Fitting an antibody to a DUF2795 domain

A surface that mixes greasy side chains with amides and acids asks two things of a binder: to cover the hydrocarbon, and to leave the polar groups with either partners or water. That was the problem posed by a largely helical site on a bacterial DUF2795 domain-containing protein. Every structure and binding verdict here came from computation, not experiment.

The target sequence was: MSDELLDQAMLFEVVENQLADNYPKQVTETLMRLRMTGHSREEAIELIACALAPEMIDVIEHQQSFNLDRYAGHLAQLPETPWLTDEE

The starting antibody Fv was: VH: EVQLVESGGGLVQPGGSLRLSCVASGLTFEGYAMSWVRQAPGKGLEWVSAIIPEILLIFYSDSVKGRFTISRDSSMNTLYLQMDSLRVEDTAVYFCARSPISQRGRLGFIVDLFDYWGQGTLVTVSS VL: QSVVTQPPSVSAAPGQKVTISCSGGSFIGGGNYVSWYQQLPGTAPKLLIYDNNKRPSGIPDRFSGSKSGTSATLDITGLQTGDEADYYCGTGDSSRNSAVFGGGTKLTVL

Structure prediction before any mutation:
Amino acid sequence: MSDELLDQAMLFEVVENQLADNYPKQVTETLMRLRMTGHSREEAIELIACALAPEMIDVIEHQQSFNLDRYAGHLAQLPETPWLTDEE
Amino acid sequence: EVQLVESGGGLVQPGGSLRLSCVASGLTFEGYAMSWVRQAPGKGLEWVSAIIPEILLIFYSDSVKGRFTISRDSSMNTLYLQMDSLRVEDTAVYFCARSPISQRGRLGFIVDLFDYWGQGTLVTVSS
Amino acid sequence: QSVVTQPPSVSAAPGQKVTISCSGGSFIGGGNYVSWYQQLPGTAPKLLIYDNNKRPSGIPDRFSGSKSGTSATLDITGLQTGDEADYYCGTGDSSRNSAVFGGGTKLTVL
Repeated sequence: MSDELLDQAMLFEVVENQLADNYPKQVTETLMRLRMTGHSREEAIELIACALAPEMIDVIEHQQSFNLDRYAGHLAQLPETPWLTDEE
Repeated sequence: EVQLVESGGGLVQPGGSLRLSCVASGLTFEGYAMSWVRQAPGKGLEWVSAIIPEILLIFYSDSVKGRFTISRDSSMNTLYLQMDSLRVEDTAVYFCARSPISQRGRLGFIVDLFDYWGQGTLVTVSS
Repeated sequence: QSVVTQPPSVSAAPGQKVTISCSGGSFIGGGNYVSWYQQLPGTAPKLLIYDNNKRPSGIPDRFSGSKSGTSATLDITGLQTGDEADYYCGTGDSSRNSAVFGGGTKLTVL
């Protein structure tokens, strides 16, 4: 994990870029939903980053096309993150 | 058949702004990174900025951070560079270039080779 | 100034070999890949070598690259007058999240 190019600040920056571009639309929709159900903006960005991380890894480390359907599906499940594998 | 065509260069005074465009034909941005690379007259190549258009991961060189903004159109066939607060040292030919995303390892950067280049567009910053 | 150093010029006669070095300290010596570009006068750069030693389609095998220690080299054998150009190495700097080029080497074929 520590030898990957991807870090938390980079993930947050990408989430902010997606919000600014309103693409994919599901990111803005998810932020609004999380805020309305009690999460701070900071907490919501952290949760969205958890959905983004495997997608960025696939694009950056595995040379795969961006999978919007999978990203959107994970976003819809937040604040639950069942797709994450805890390596500890 | 594969082309990157830059436009939008010109003469501008210090402190001014320009917007560069790069239109792709015969190739796709999907699955790739796109960069701006510049070359001052008689000087070497300098990487300026990159974007991974599908996920909007964006990088800037320290020399332009805060002054330049890279972006792309929604159909992912046009790359932009908005250049603000221009300085004389920004005078250069600006090239659009494509990179496969192939870097692995913590010491490398994910944009470290450029397999297609446009012909460049000249930006002159002078009073 | 570039953190990646190249000699400013090299020269040799047609048919001979030249070696152009690219020194980048720990960046070249680590896991970074090195690429090489040819820029003929008045033209855009063209990729010659990627991933240290691989040639894209259309690049003749008299161009070869290697990486050892903290430096990379471009070897050009069987020099032709058409090889007269500027040559750049390129690599990544993960600490600054940036691509970086060497300062360039002007090859003169005498």

Numbering ran sequentially along each chain; below, antibody residues carry a chain label, and unlabelled residues are the target's. VH, rather than VL, formed the starting interface. Its CDR-H2 loop covered M10, V14, M56, V59 and F66 and reached the polar N17, Q18 and D21. CDR-H3 lay mainly around V59, I60 and Q63. Each candidate was built from the running best, which was replaced only by one that ranked higher.

The first candidate was VH L57F/I101V. The leucine had touched M10, V14 and M56, while the isoleucine met V59 and I60 and made a backbone hydrogen bond to Q63. The pair ranked lower. Phenylalanine added L6 and I60, but valine kept only I60. Those losses may have outweighed the gains, though neither change was tested alone.

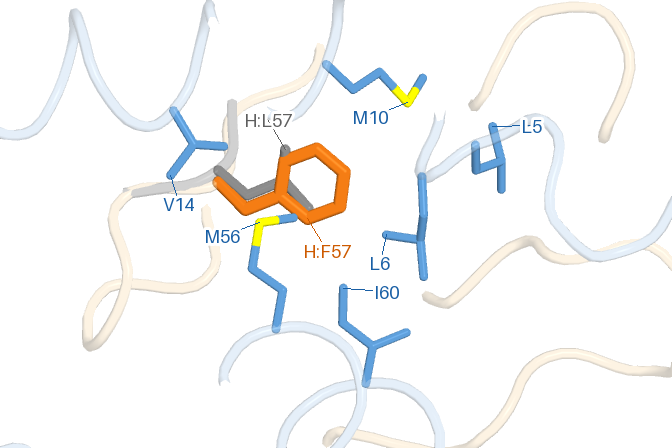
VH L57F, with the old side chain gray, the new one orange, and target residues including M10, V14 and M56 blue. Here and below, any dashes link polar atoms that lie close in one sampled model; the text goes by what most predictions agree on, which may be fewer bonds.

VH L56I altered a CDR-H2 leucine that rested against N17, Q18 and D21, with a backbone hydrogen bond to N17. This was expected to hurt. Isoleucine retained every partner, so the contacts offered no explanation; perhaps branching nearer the backbone suited the loop less well.

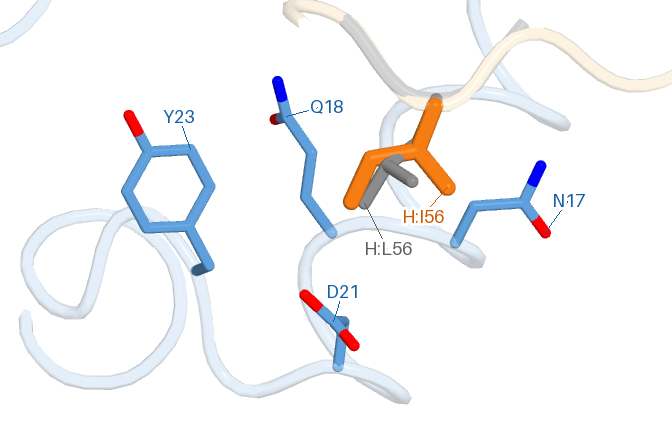
VH L56I beside target N17, Q18 and D21.

In VH F59N/G105R, the phenylalanine had leaned on M10 and the glycine had just brushed L5. The candidate ranked lower. Arginine reached M1, but asparagine found no lasting partner. Losing an aromatic face against methionine was one plausible cost.

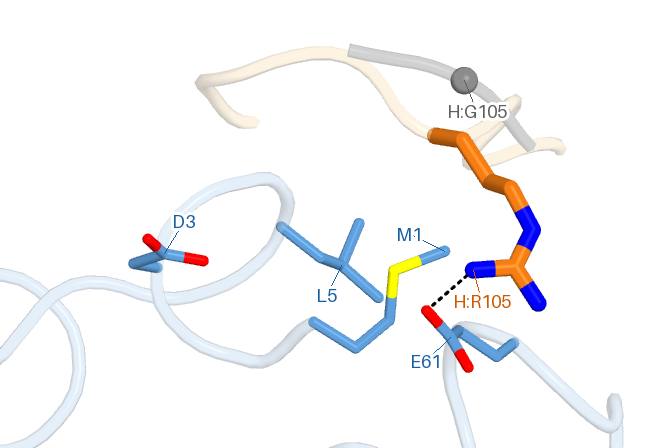
VH G105R near target M1, D3 and L5.

VH E54L/G108M replaced a glutamate lying against F66 and a CDR-H3 glycine with no regular contact. It ranked far lower, and the complex could not be modelled reliably. Either the lost charge or new bulk in place of glycine could have been responsible.

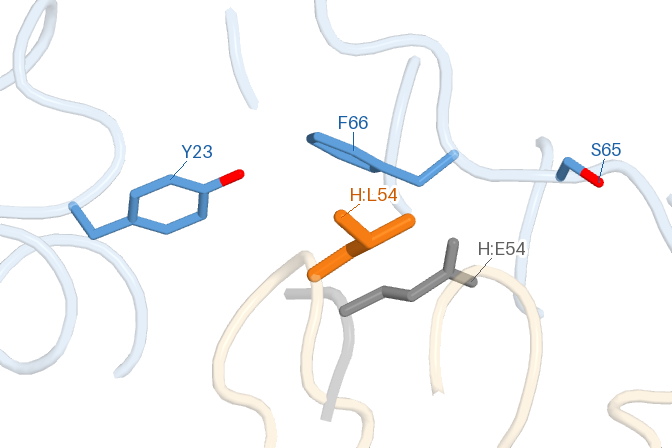
VH E54L with target Y23, S65 and F66.

Next came VH I52T, at a CDR-H2 isoleucine that only grazed V59 and I60. It was expected to hurt badly. No dependable binding arrangement emerged, suggesting that hydrophobic bulk here supported the loop or the interface despite little direct contact.

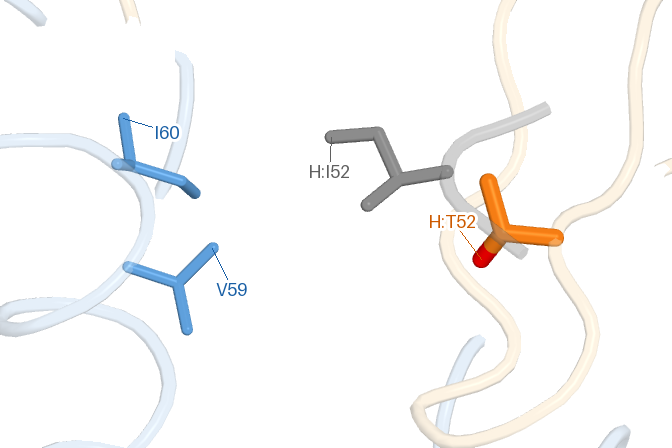
VH I52T near target V59 and I60.

VH R106S removed a CDR-H3 arginine that touched D3. The ranking hardly moved, and arginine stayed. Serine made no persistent contact, so touching D3 apparently counted for little.

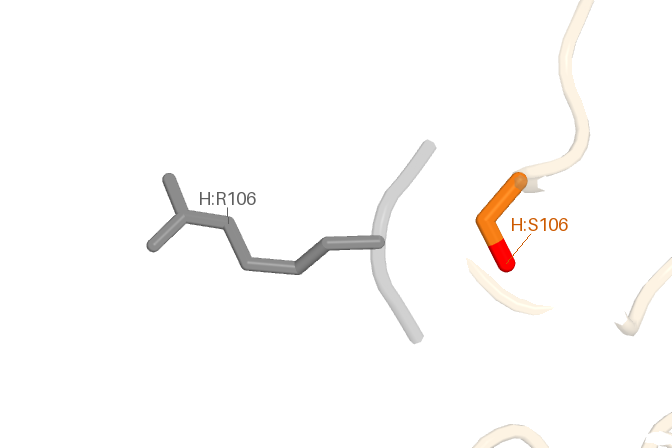
VH R106S, with the old binder laid onto the new pose and no target residue close enough to draw.

VH E54D shortened the acidic side chain beside F66. It ranked about level and was not kept. Aspartate still met F66, and VH R106 picked up E4. The exact length of this acid seemed unimportant.

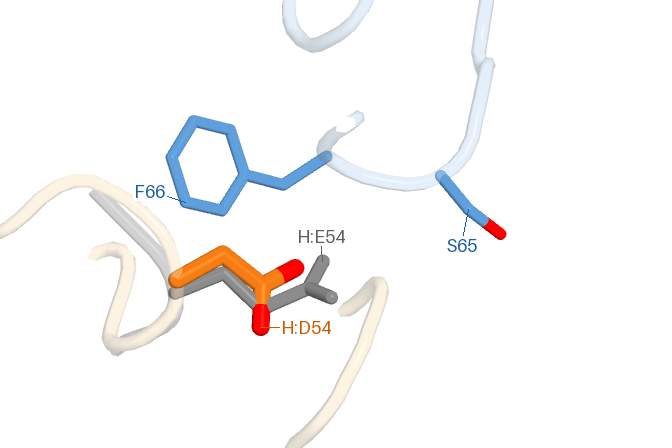
VH E54D beside target S65 and F66.

With VH I101P, the residue replaced was the CDR-H3 isoleucine that touched V59 and I60 and hydrogen-bonded to Q63. The result ranked lower. Proline merely rested against Q63. Its short ring and missing backbone NH could explain the loss of both the hydrophobic contacts and the bond.

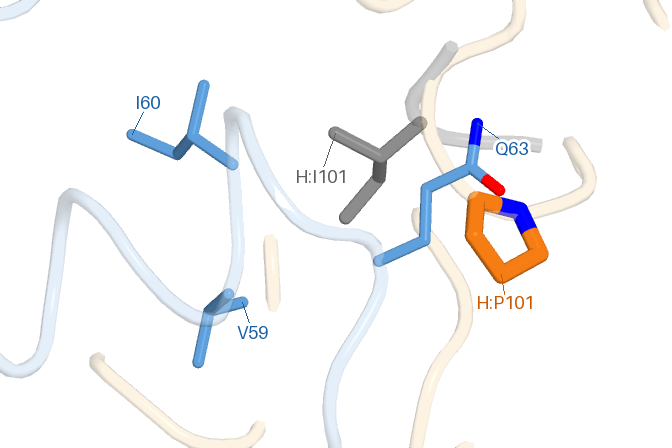
VH I101P with target V59, I60 and Q63.

VH L56I/R106G changed the leucine against N17, Q18 and D21 together with the arginine against D3. This combination was expected to hurt. Isoleucine kept the N17 bond but lost Q18, and glycine held no partner. Since VH L56I had ranked lower alone, it was the likelier cause.

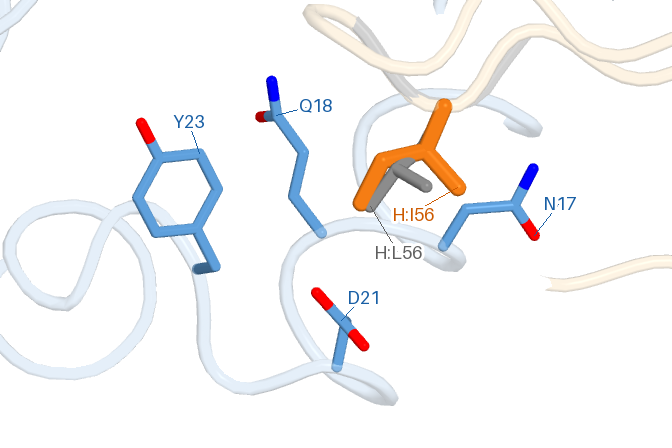
VH L56I among target N17, Q18, D21 and Y23.

VH R104H exchanged a CDR-H3 arginine that only skimmed Q63. It ranked higher and became the running best, so later candidates carried it. Histidine had no consistent target contact, although VH L57 gained I60. The benefit may have been indirect, as the local contacts did not explain it.

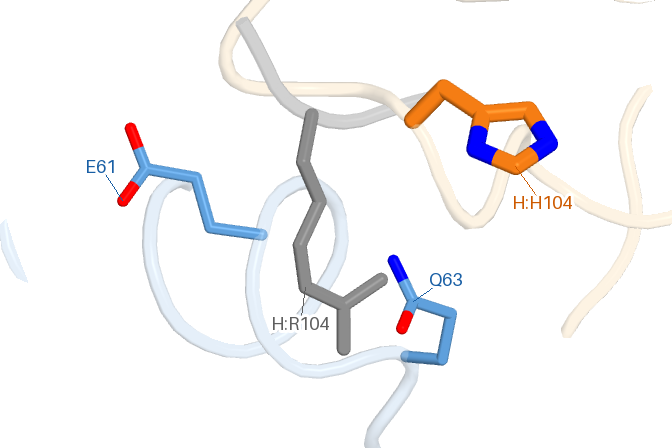
VH R104H near target E61 and Q63.

In VH L56T/Q103A, the leucine had covered N17, Q18 and D21, whereas the glutamine scarcely reached Q63. The pair ranked far lower. Alanine still grazed Q63, but threonine held only N17, hydrogen bond included. VH L57 lost M56 and I60, while VH I55 gained I60. Threonine may have been too small to cover the polar patch, though it was never tried alone.

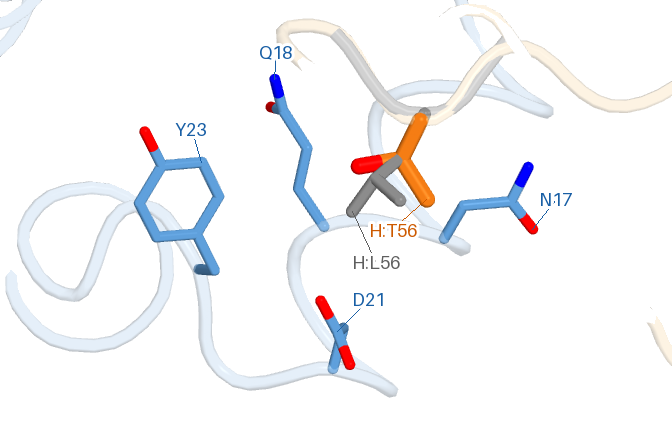
VH L56T with target N17, Q18 and D21.

VH I101F enlarged an isoleucine that, in the running best, sat against I60. The change was expected to hurt. Phenylalanine met V59 instead, and VH I55 lost its own contact there, as though the ring had displaced a neighbour.

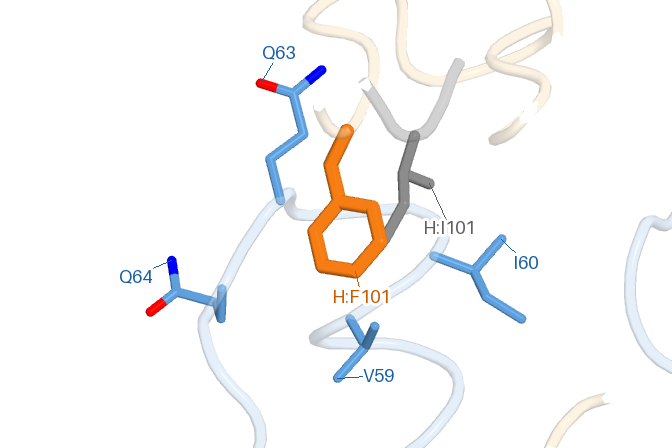
VH I101F beside target V59, I60 and Q63.

VH F59R put a positive charge in place of the CDR-H2 ring on M10. It ranked lower, even though arginine formed a salt bridge with E13. The M10 contact vanished and VH L57 lost M56. As with asparagine, a polar side chain seemed a poor trade for hydrophobic cover.

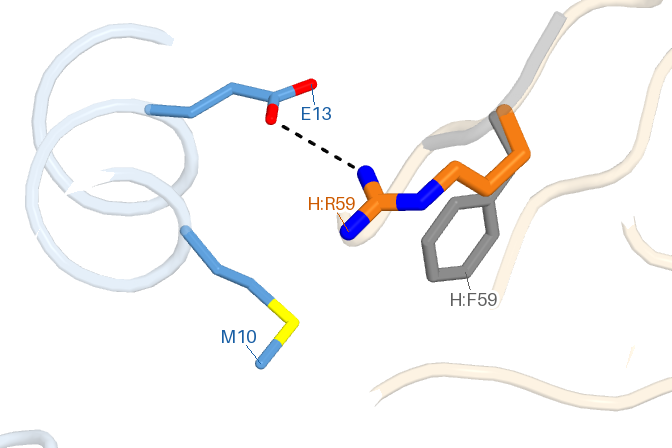
VH F59R with target M10 and E13.

VH L56P replaced the CDR-H2 leucine that lay against N17, Q18 and D21 and hydrogen-bonded to N17 through its backbone. The candidate ranked far lower, and no trustworthy model of the complex emerged. Proline's rigid ring and lack of a backbone NH may have distorted the loop and broken that bond.

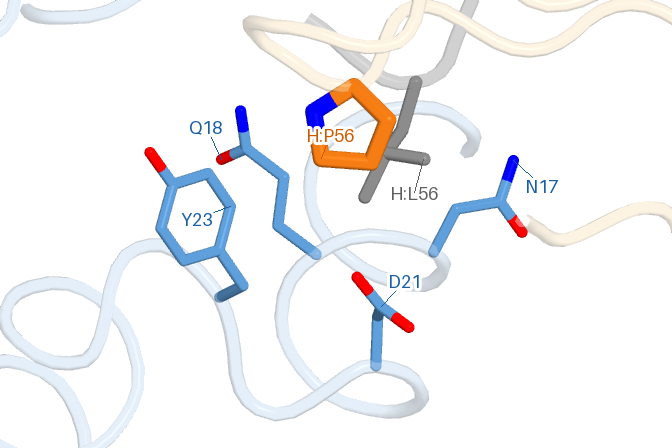
VH L56P with target N17, Q18, D21 and Y23.

VH G105V added a side chain where CDR-H3 had no settled contact. The ranking was essentially unchanged, and glycine remained. Valine reached L5, I60 and E61, but stiffening the loop may have offset those gains.

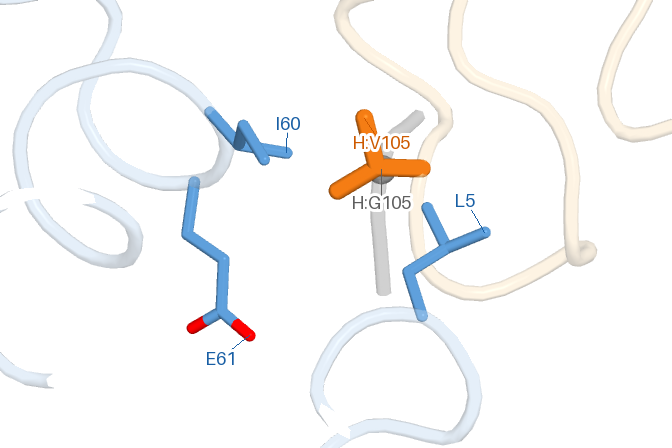
VH G105V near target L5, I60 and E61.

VH I52W/Q103T replaced the isoleucine grazing V59 and I60 and the glutamine brushing Q63. It ranked higher, and both changes were kept. Tryptophan lay against M56, V59 and I60, while threonine still hardly touched Q63. VH I55 traded V59 for V14, VH I101 gained V59, and VH S102 hydrogen-bonded to the I60 backbone; VH L56 lost Q18 and VH L57 lost M56. The broad indole plausibly filled out the hydrophobic interface, but neither change was isolated.

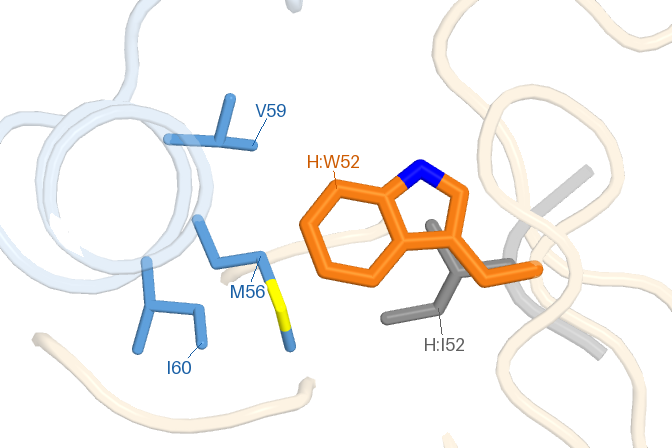
VH I52W against target M56, V59 and I60.

The overall best, VH I52W/Q103T/R104H, ranked far higher than the start and had a confidently predicted interface. Its sequence was: VH: EVQLVESGGGLVQPGGSLRLSCVASGLTFEGYAMSWVRQAPGKGLEWVSAIWPEILLIFYSDSVKGRFTISRDSSMNTLYLQMDSLRVEDTAVYFCARSPISTHGRLGFIVDLFDYWGQGTLVTVSS VL: QSVVTQPPSVSAAPGQKVTISCSGGSFIGGGNYVSWYQQLPGTAPKLLIYDNNKRPSGIPDRFSGSKSGTSATLDITGLQTGDEADYYCGTGDSSRNSAVFGGGTKLTVL

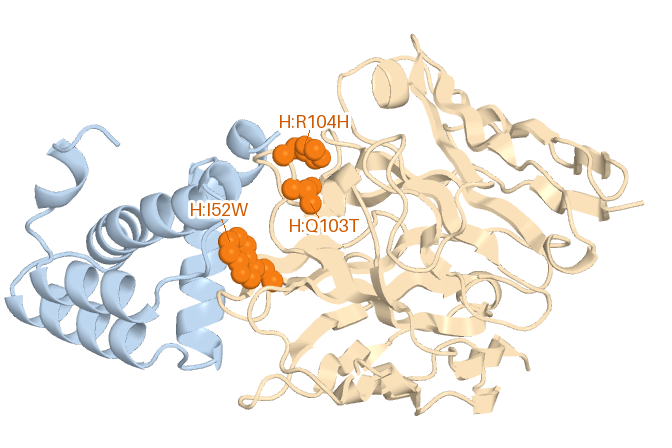
The whole final complex, with the target pale blue, the binder pale orange and the changed side chains as orange spheres.

Taken together, the predictions favored a hydrophobic CDR-H2: VH W52 over M56, V59 and I60, VH I55 and VH L57 around V14, and aromatic VH F59 on M10. At the polar patch they favored leucine at VH 56, with its backbone bond to N17, accompanied by a salt bridge from framework VH R72 to D21 that was never varied. Either acid served at VH 54. In CDR-H3, they preferred isoleucine at VH 101 and histidine over arginine at VH 104, while VH 105 tolerated valine and VH 106 serine. Threonine at VH 103 was favored only in the company of the tryptophan, the two never having been tried apart.

The things to avoid were threonine at VH 52, polar replacements at VH 59, proline or phenylalanine at VH 101, and proline or branching next to the backbone at VH 56. Extra contacts alone did not ensure better predicted binding; the target appeared to want well-fitted hydrophobic cover with its hydrogen bonds intact.